# A minibinder for a Weissella oxidase family protein, mutation by mutation

Our target was a pyridoxamine 5'-phosphate oxidase family protein from Weissella, with this sequence: MANFNEYVAAAGQLLVMATAVDNQPSTRIMGFAQSTEAPNKWYLVTDPASAKVAELDANSKVAFNTMMGEGGRRISSNKGTLVRSEKTWADVKHYFEENKGFMAGHPTPEQEIILELTFPSALLASFVEAPEVINF

We started from this minibinder of 86 residues: MRYKLKMKFRFLNENNEPMEVEVTLYLDDEGAIIELTHKGKKKTITTKSKVFKKLKTDKDLADAALWIVIHKYGANGDIEKEIIES

The predicted pose of the binder on its target:
């Protein structure tokens, strides 16, 4: 049995997030953190002025793939929903503050908005064991 | 203590458009001043984030600059980087 939380820990702290508006896909790298509220609820932080925020307001359906970690471990889903959170940086900073890369890349995170990513299922894949689909 | 690093980055952004961005980090005891130059236009970010006090080497500063272009400019794919001034 693959442990979803083991894959979260192994896969690192970055993902490629795919959005689409008017049949035009776009991708970018974003930092993320798994919440303590649910294994499939993740927080991300972004500049409210960025184009992706307007795109998400128009279409919240997303896909993502985490960067590969130990053993090539990664998590992906084509069924993600990414929306603005009512939480602020103060509410979520404890998930991110030990992530040196995230904190350096977000020098003024209190001026940014919080996004919530949820997904009903995910694929766990690696170089070292058989892939597994997890349903939540 | 490291006070300044200037780097140039070349990469494709999230729309596969070529980007050239210069990042200058000025570190002090309180945090950092970050200058970002793109197409001759300069932006300045001032921060008191304590992560910048933990940066001790040229590699630390270079890594921080890399994270900044990833998160601010959507750097994707192969990222070419060059230290201009340290």

Let's begin with the site, where the target offered a helix running from Lys100 to Gly105, the residues just beyond it, and some neighbouring strands. The binder's first helix set Val51 and Phe52 against that target helix. Its second helix brought Trp67 to the target's Leu14 and Gly101, Ile70 to the target's Ile29, and His71 to the region around the target's His106. From the binder's strands, Ile34, Ile45 and Thr47 gathered around the target's Pro107, while Glu14, on a binder loop, paired with the target's Arg28.

Every structure here, and every gain, loss or tie, was estimated by computation rather than measured. Each variant carried one mutation in the binder and was compared with the incumbent, the best design up to that point.

## Lysine 54 to arginine

Lys54, on the binder's first helix, only grazed the target's Lys100 before it became arginine. The prediction was a probable wash, so the starting design remained the incumbent. Arginine grazed the same residue, and the binder's His71 lost its packing on the target's Met30. Exchanging one long, positive side chain for another presumably mattered little at so marginal a contact.

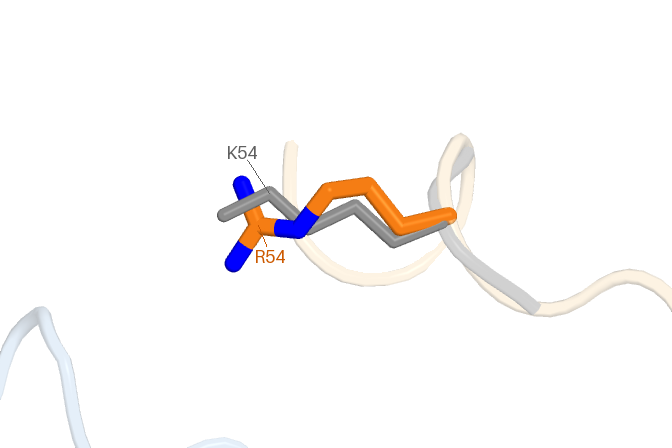
Lysine 54 to arginine, with the old side chain gray and the new one orange; target residues are blue in close-ups, but none was near enough to draw here. Each close-up shows one of several predicted models, with close polar atoms joined by dashes; only those that persist from model to model count as bonds in the text.

## Glutamate 14 to aspartate

Next, the binder's Glu14, which formed a salt bridge with the target's Arg28, was shortened to aspartate. The predicted effect on binding was negative. Yet aspartate kept the bridge, packed against that arginine, and made a backbone hydrogen bond to the target's Ser26. These contacts did not explain the decline.

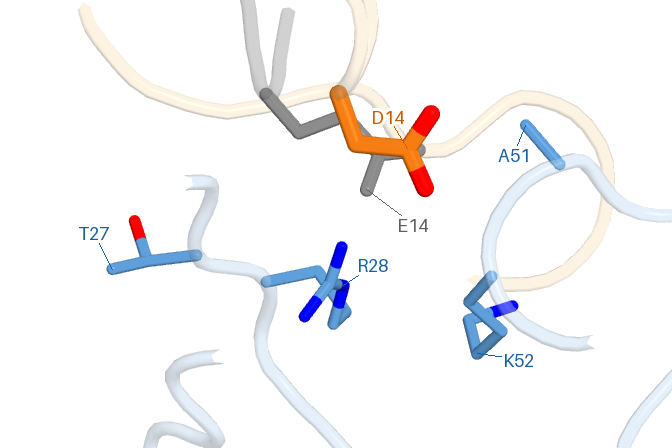
Glutamate 14 to aspartate, with the target's Thr27, Arg28, Ala51 and Lys52.

## Valine 51 to threonine

The binder's Val51 nestled against Lys100, Met103 and Ala104 on the target helix, and here it became threonine. This variant was expected to bind less tightly than the incumbent. Threonine held only Met103, and the binder's His71 lost its hydrogen bond to the target's His106. Valine and threonine have nearly the same shape, so the likely cost lay in putting a hydroxyl where a methyl group had packed.

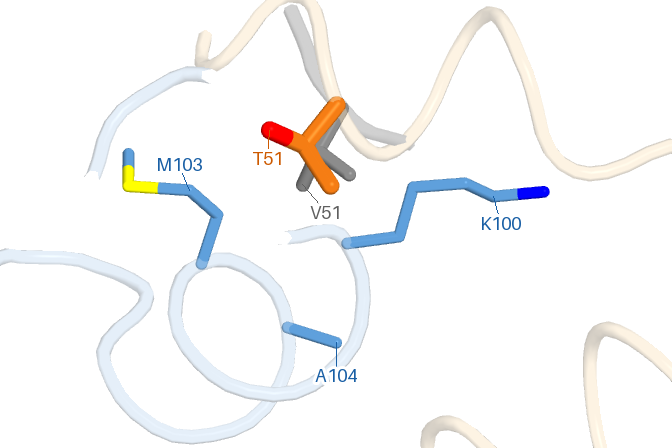
Valine 51 to threonine, beside the target's Lys100, Met103 and Ala104.

## Threonine 47 to valine

Then came the reverse exchange on the binder's fourth strand, where Thr47 rested on the target's Pro107 and hydrogen bonded to its backbone. With valine in place, predicted binding fell sharply. The complex could not be modelled reliably, leaving us no new contacts to inspect. Valine has no hydroxyl, so losing that hydrogen bond was a plausible cause.

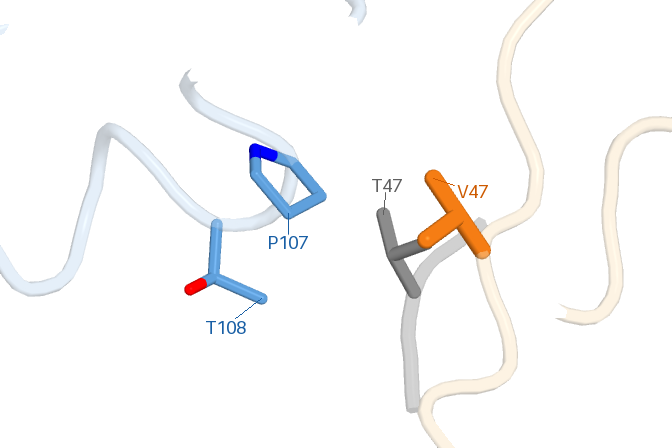
Threonine 47 to valine, with the target's Pro107 and Thr108.

## Glutamate 14 to histidine

Back on the binder's loop, histidine replaced Glu14, the partner of the target's Arg28. According to the model, this probably impaired recognition of the target. Histidine merely brushed the target's Ser26, Thr27 and Arg28, and the hydrogen bond from the binder's His71 to the target's His106 disappeared. A mostly neutral ring was presumably a poor substitute for a flexible acid beside arginine.

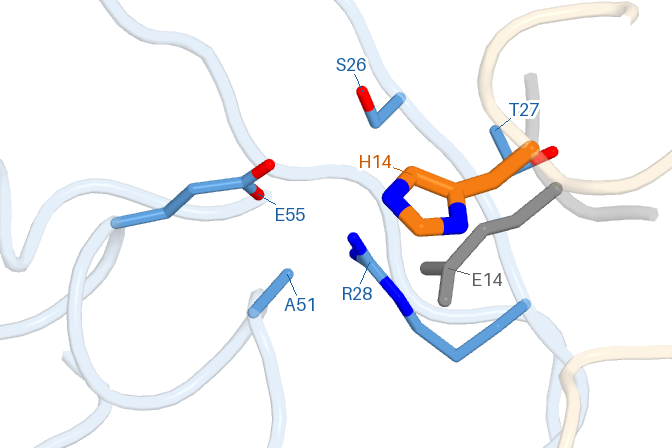
Glutamate 14 to histidine, with the target's Ser26, Thr27, Arg28, Ala51 and Glu55.

## Phenylalanine 52 to methionine

Phe52, on the binder's first helix, lay against the target's Ala104 and Pro107. For methionine here, the computed verdict was probable impairment. The new side chain kept Ala104 but let go of Pro107, and the binder's His71 again lost its hydrogen bond. The broad, rigid ring may have spanned this surface in a way that a slender chain could not.

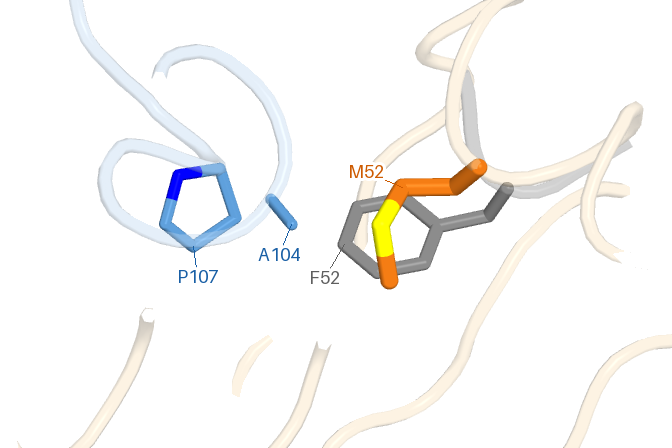
Phenylalanine 52 to methionine, beside the target's Ala104 and Pro107.

## Isoleucine 68 to lysine

On the binder's second helix, lysine replaced Ile68, which had just skimmed the target's Ala104 and Gly105. The modelled effect on binding was negative. Lysine did pack against the target's Gly105 and Pro107, but the binder's His71 gave up its hydrogen bond to the target's His106. Perhaps the added packing could not pay for bringing in a charge with no partner.

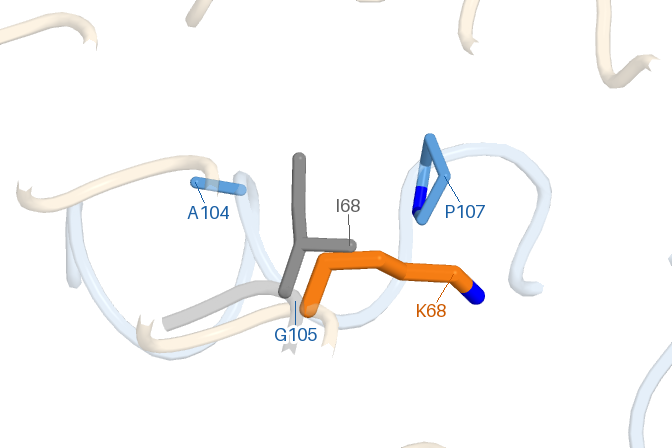
Isoleucine 68 to lysine, with the target's Ala104, Gly105 and Pro107.

## Valine 51 to serine

The binder's Val51, seated on the target's Lys100, Met103 and Ala104, now became serine. This variant was predicted to bind far less tightly than the incumbent, and no trustworthy arrangement of the complex emerged. Think back to threonine, which added polarity but kept the shape. Serine also surrendered bulk, and its larger decline suggested that both size and hydrophobic character counted here.

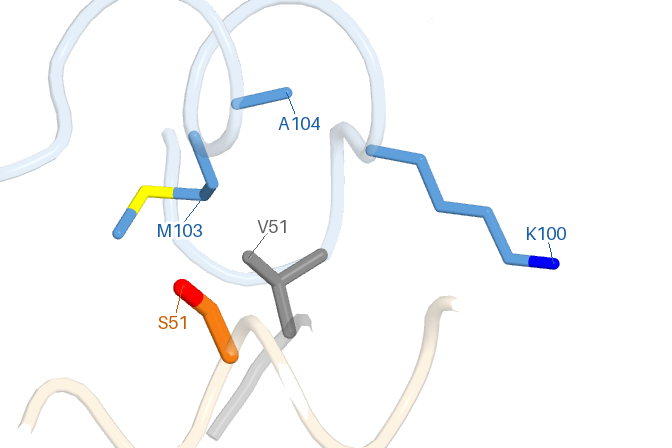
Valine 51 to serine, beside the target's Lys100, Met103 and Ala104.

## Glutamate 14 to phenylalanine

This mutation put an aromatic ring where the binder's Glu14 had bridged to the target's Arg28. With phenylalanine in place, computed binding dropped steeply, and the binder's position became uncertain. A bulky, oily ring cannot make a salt bridge, and it may also have been hard to accommodate there.

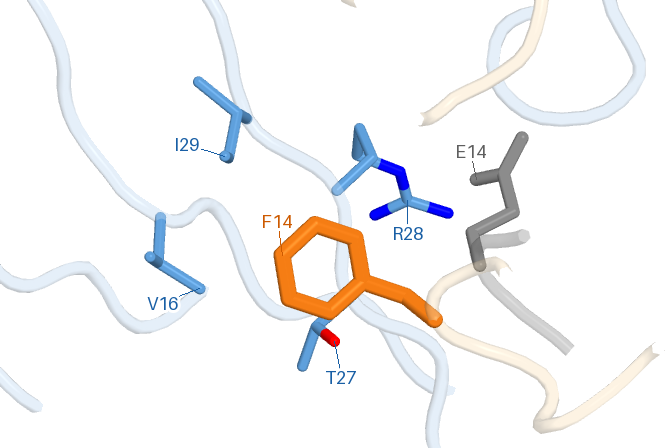
Glutamate 14 to phenylalanine, laid onto the earlier design's pose, with the target's Val16, Thr27, Arg28 and Ile29.

## Isoleucine 45 to histidine

Ile45, on the binder's fourth strand, leaned on the target's Pro107. In the model, changing it to histidine probably weakened recognition. Histidine made no lasting contact with the target, and the binder's Phe52 and His71 came away from the target's Pro107 and Met30, respectively.

There were gains too: the binder's Lys54 formed a salt bridge with the target's Glu98, its Leu55 packed against the target's Lys100, and its His71 hydrogen bonded to the target's Glu112. Apparently these did not make up for the nonpolar packing lost around the proline.

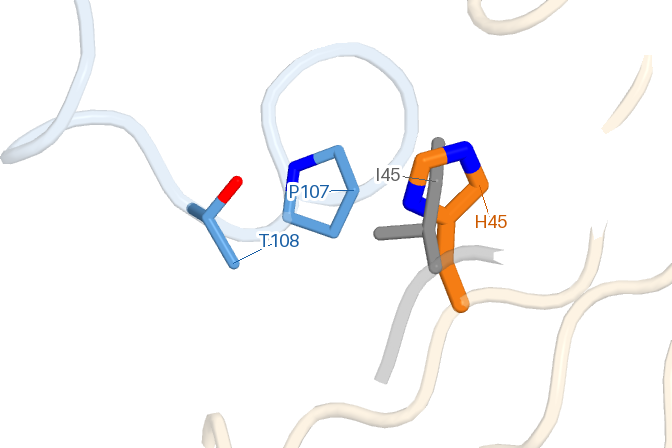
Isoleucine 45 to histidine, with the target's Pro107 and Thr108.

## Isoleucine 45 to tyrosine

The same binder isoleucine, resting on the target's Pro107, next became tyrosine. The prediction was probable impairment, and by a wide margin. There was no dependable structure to read, but with both histidine and tyrosine faring worse, we could infer that this spot preferred a compact aliphatic side chain to a ring bearing polar atoms.

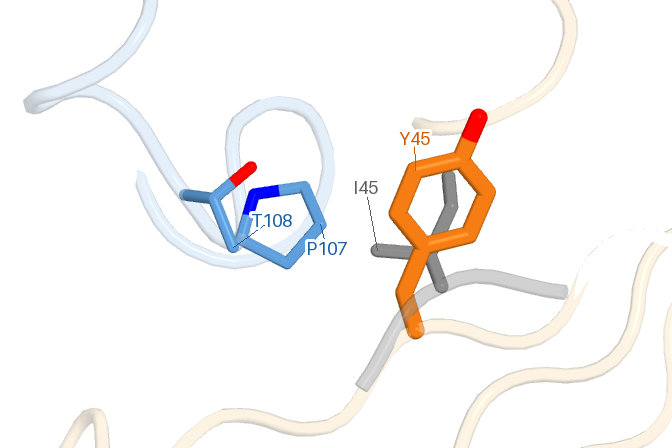
Isoleucine 45 to tyrosine, beside the target's Pro107 and Thr108.

## Histidine 71 to proline

His71, on the binder's second helix, packed against the target's Met30, Gly105 and His106 and hydrogen bonded to the last of these. The predicted effect of proline here was strongly negative, and the binder could not be placed with confidence. Proline lacks the amide hydrogen that a helix relies on, so it may have distorted the helix as well as removing histidine's contacts.

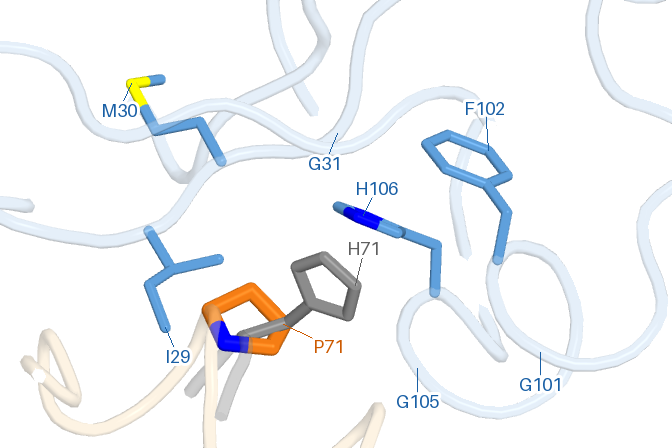
Histidine 71 to proline, among target residues including Met30, Gly105 and His106.

## Glutamate 14 to methionine

Here methionine replaced the binder's Glu14, removing the acid that paired with the target's Arg28. The variant was expected to hold the target less tightly than the incumbent. Methionine packed against the target's Thr27 and Arg28 without a salt bridge, and the binder's His71 lost the target's Met30. Since aspartate had also fallen short, glutamate's advantage probably came from charge and reach together.

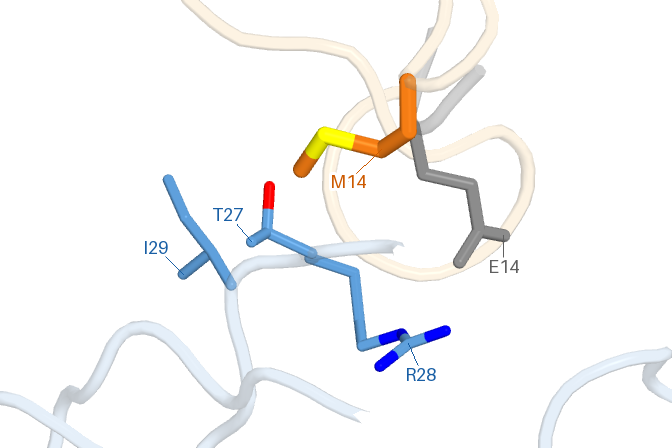
Glutamate 14 to methionine, with the target's Thr27, Arg28 and Ile29.

## Asparagine 76 to glutamine

Asn76, on a binder loop, made only glancing contact with Thr27 and Ile29 on a target strand. With glutamine in its place, predicted binding rose, and this variant replaced the starting design as the incumbent. Glutamine hydrogen bonded to the target's Thr27. It carries the same amide on a chain one carbon longer, which may have let the loop meet the strand more comfortably.

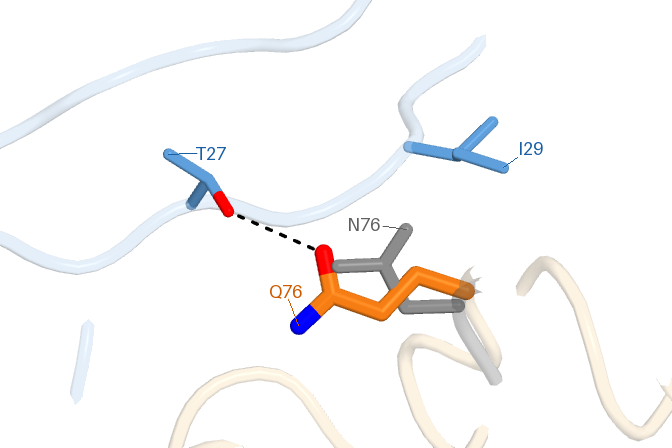
Asparagine 76 to glutamine, beside the target's Thr27 and Ile29.

## Histidine 71 to lysine

With Gln76 carried forward, the binder's His71 lay against the target's Gly105 and His106, and now it became lysine. According to the model, this probably enhanced recognition, and the variant became the incumbent. Lysine preserved that packing and added a salt bridge to Glu112, on a target loop.

The binder also shifted. Its Ile34 and Thr47 left the target's Pro107, at the cost of the threonine's hydrogen bond. Meanwhile its Val51 gained packing on the target's Ala104, and its Lys54 and Leu55 engaged the target's Lys100, through a backbone hydrogen bond and packing respectively. The new charge pair likely helped, though we could not separate its contribution from that of the shift.

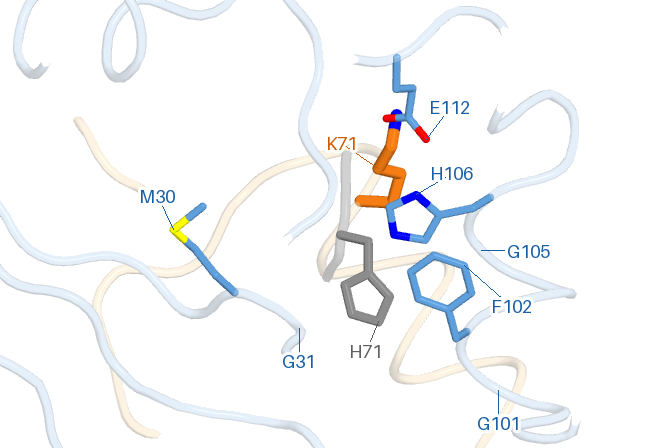
Histidine 71 to lysine, among target residues including Gly105, His106 and Glu112.

## Isoleucine 68 to lysine, alongside Lys71 and Gln76

In an incumbent carrying both Lys71 and Gln76, the binder's Ile68 still only brushed the target's Ala104 and Gly105. Lysine was tried there in this new setting, and the computed verdict was probable impairment. It scarcely reached the target's Gly105 and Pro107, while the binder's Val51 and Lys71 lost their packing on the target's Lys100 and Gly105, respectively. In both settings, then, lysine here seemed to unsettle other contacts.

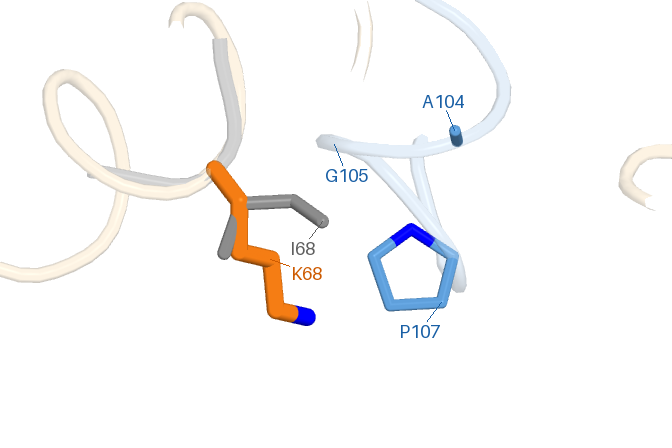
Isoleucine 68 to lysine, near the target's Ala104, Gly105 and Pro107.

## Tryptophan 67 to glutamine

Trp67, on the binder's second helix, spread across the target's Gln13, Leu14, Gly31, Gly101 and Phe102. The predicted effect of changing it to glutamine was negative, so the incumbent stood. Glutamine retained only Gly101 and Phe102 on the target helix. The large, flat indole had probably reached from that helix to the neighbouring strands as a smaller, polar side chain could not.

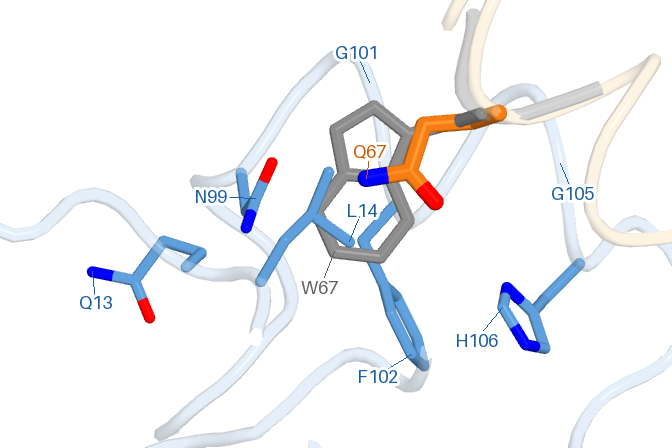
Tryptophan 67 to glutamine, among target residues including Gln13, Leu14, Gly101 and Phe102.

## Asparagine 76 to glutamine and histidine 71 to lysine together

The best design overall carried these two mutations. It was predicted to be far better than the start, and its interface was modelled with confidence.

Here was its sequence: MRYKLKMKFRFLNENNEPMEVEVTLYLDDEGAIIELTHKGKKKTITTKSKVFKKLKTDKDLADAALWIVIKKYGAQGDIEKEIIES

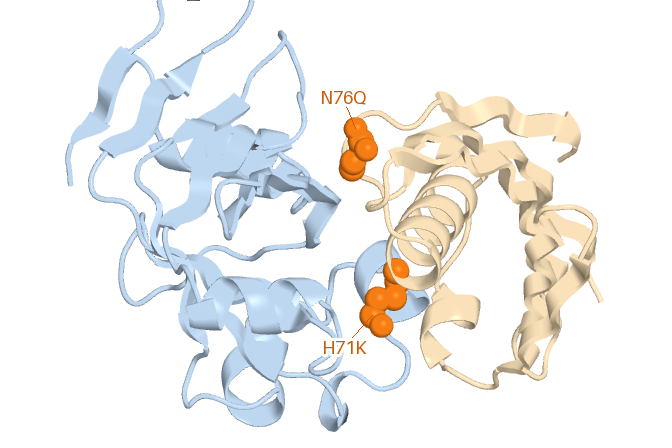
The whole final complex, with the target pale blue, the binder pale orange, and the side chains that differ from the start as orange spheres.

So what did this target want from a binder? The predictions favored nonpolar packing against its helix, supplied by the binder's Val51 and Phe52, with a broad aromatic side chain at position 67 reaching across to the strands. Around that core, they favored a long, positive side chain at binder position 71, facing the target's Glu112, and glutamine at position 76, beside the target's Thr27. That last hydrogen bond involved backbone in the final model, so side-chain reach may not have been the whole story. Glutamate was preferred to every replacement tried at binder position 14, although it ended up simply packing on the target's Arg28.

Other final contacts went untested by mutation. The binder's Leu55 packed against the target's Lys100, and its Asp60 formed a salt bridge there. Its Ile70, Ala75 and Ile79 gathered on the target's Ile29, with Ala75 adding a hydrogen bond between the backbones.

Finally, the predictions favored avoiding hydroxyl side chains at binder position 51, slimmer replacements for the rings at 52 and 67, lysine at 68, and proline at 71. They also favored keeping the binder's Ile45 and Thr47, at least in the starting pose, where both rested on the target's Pro107.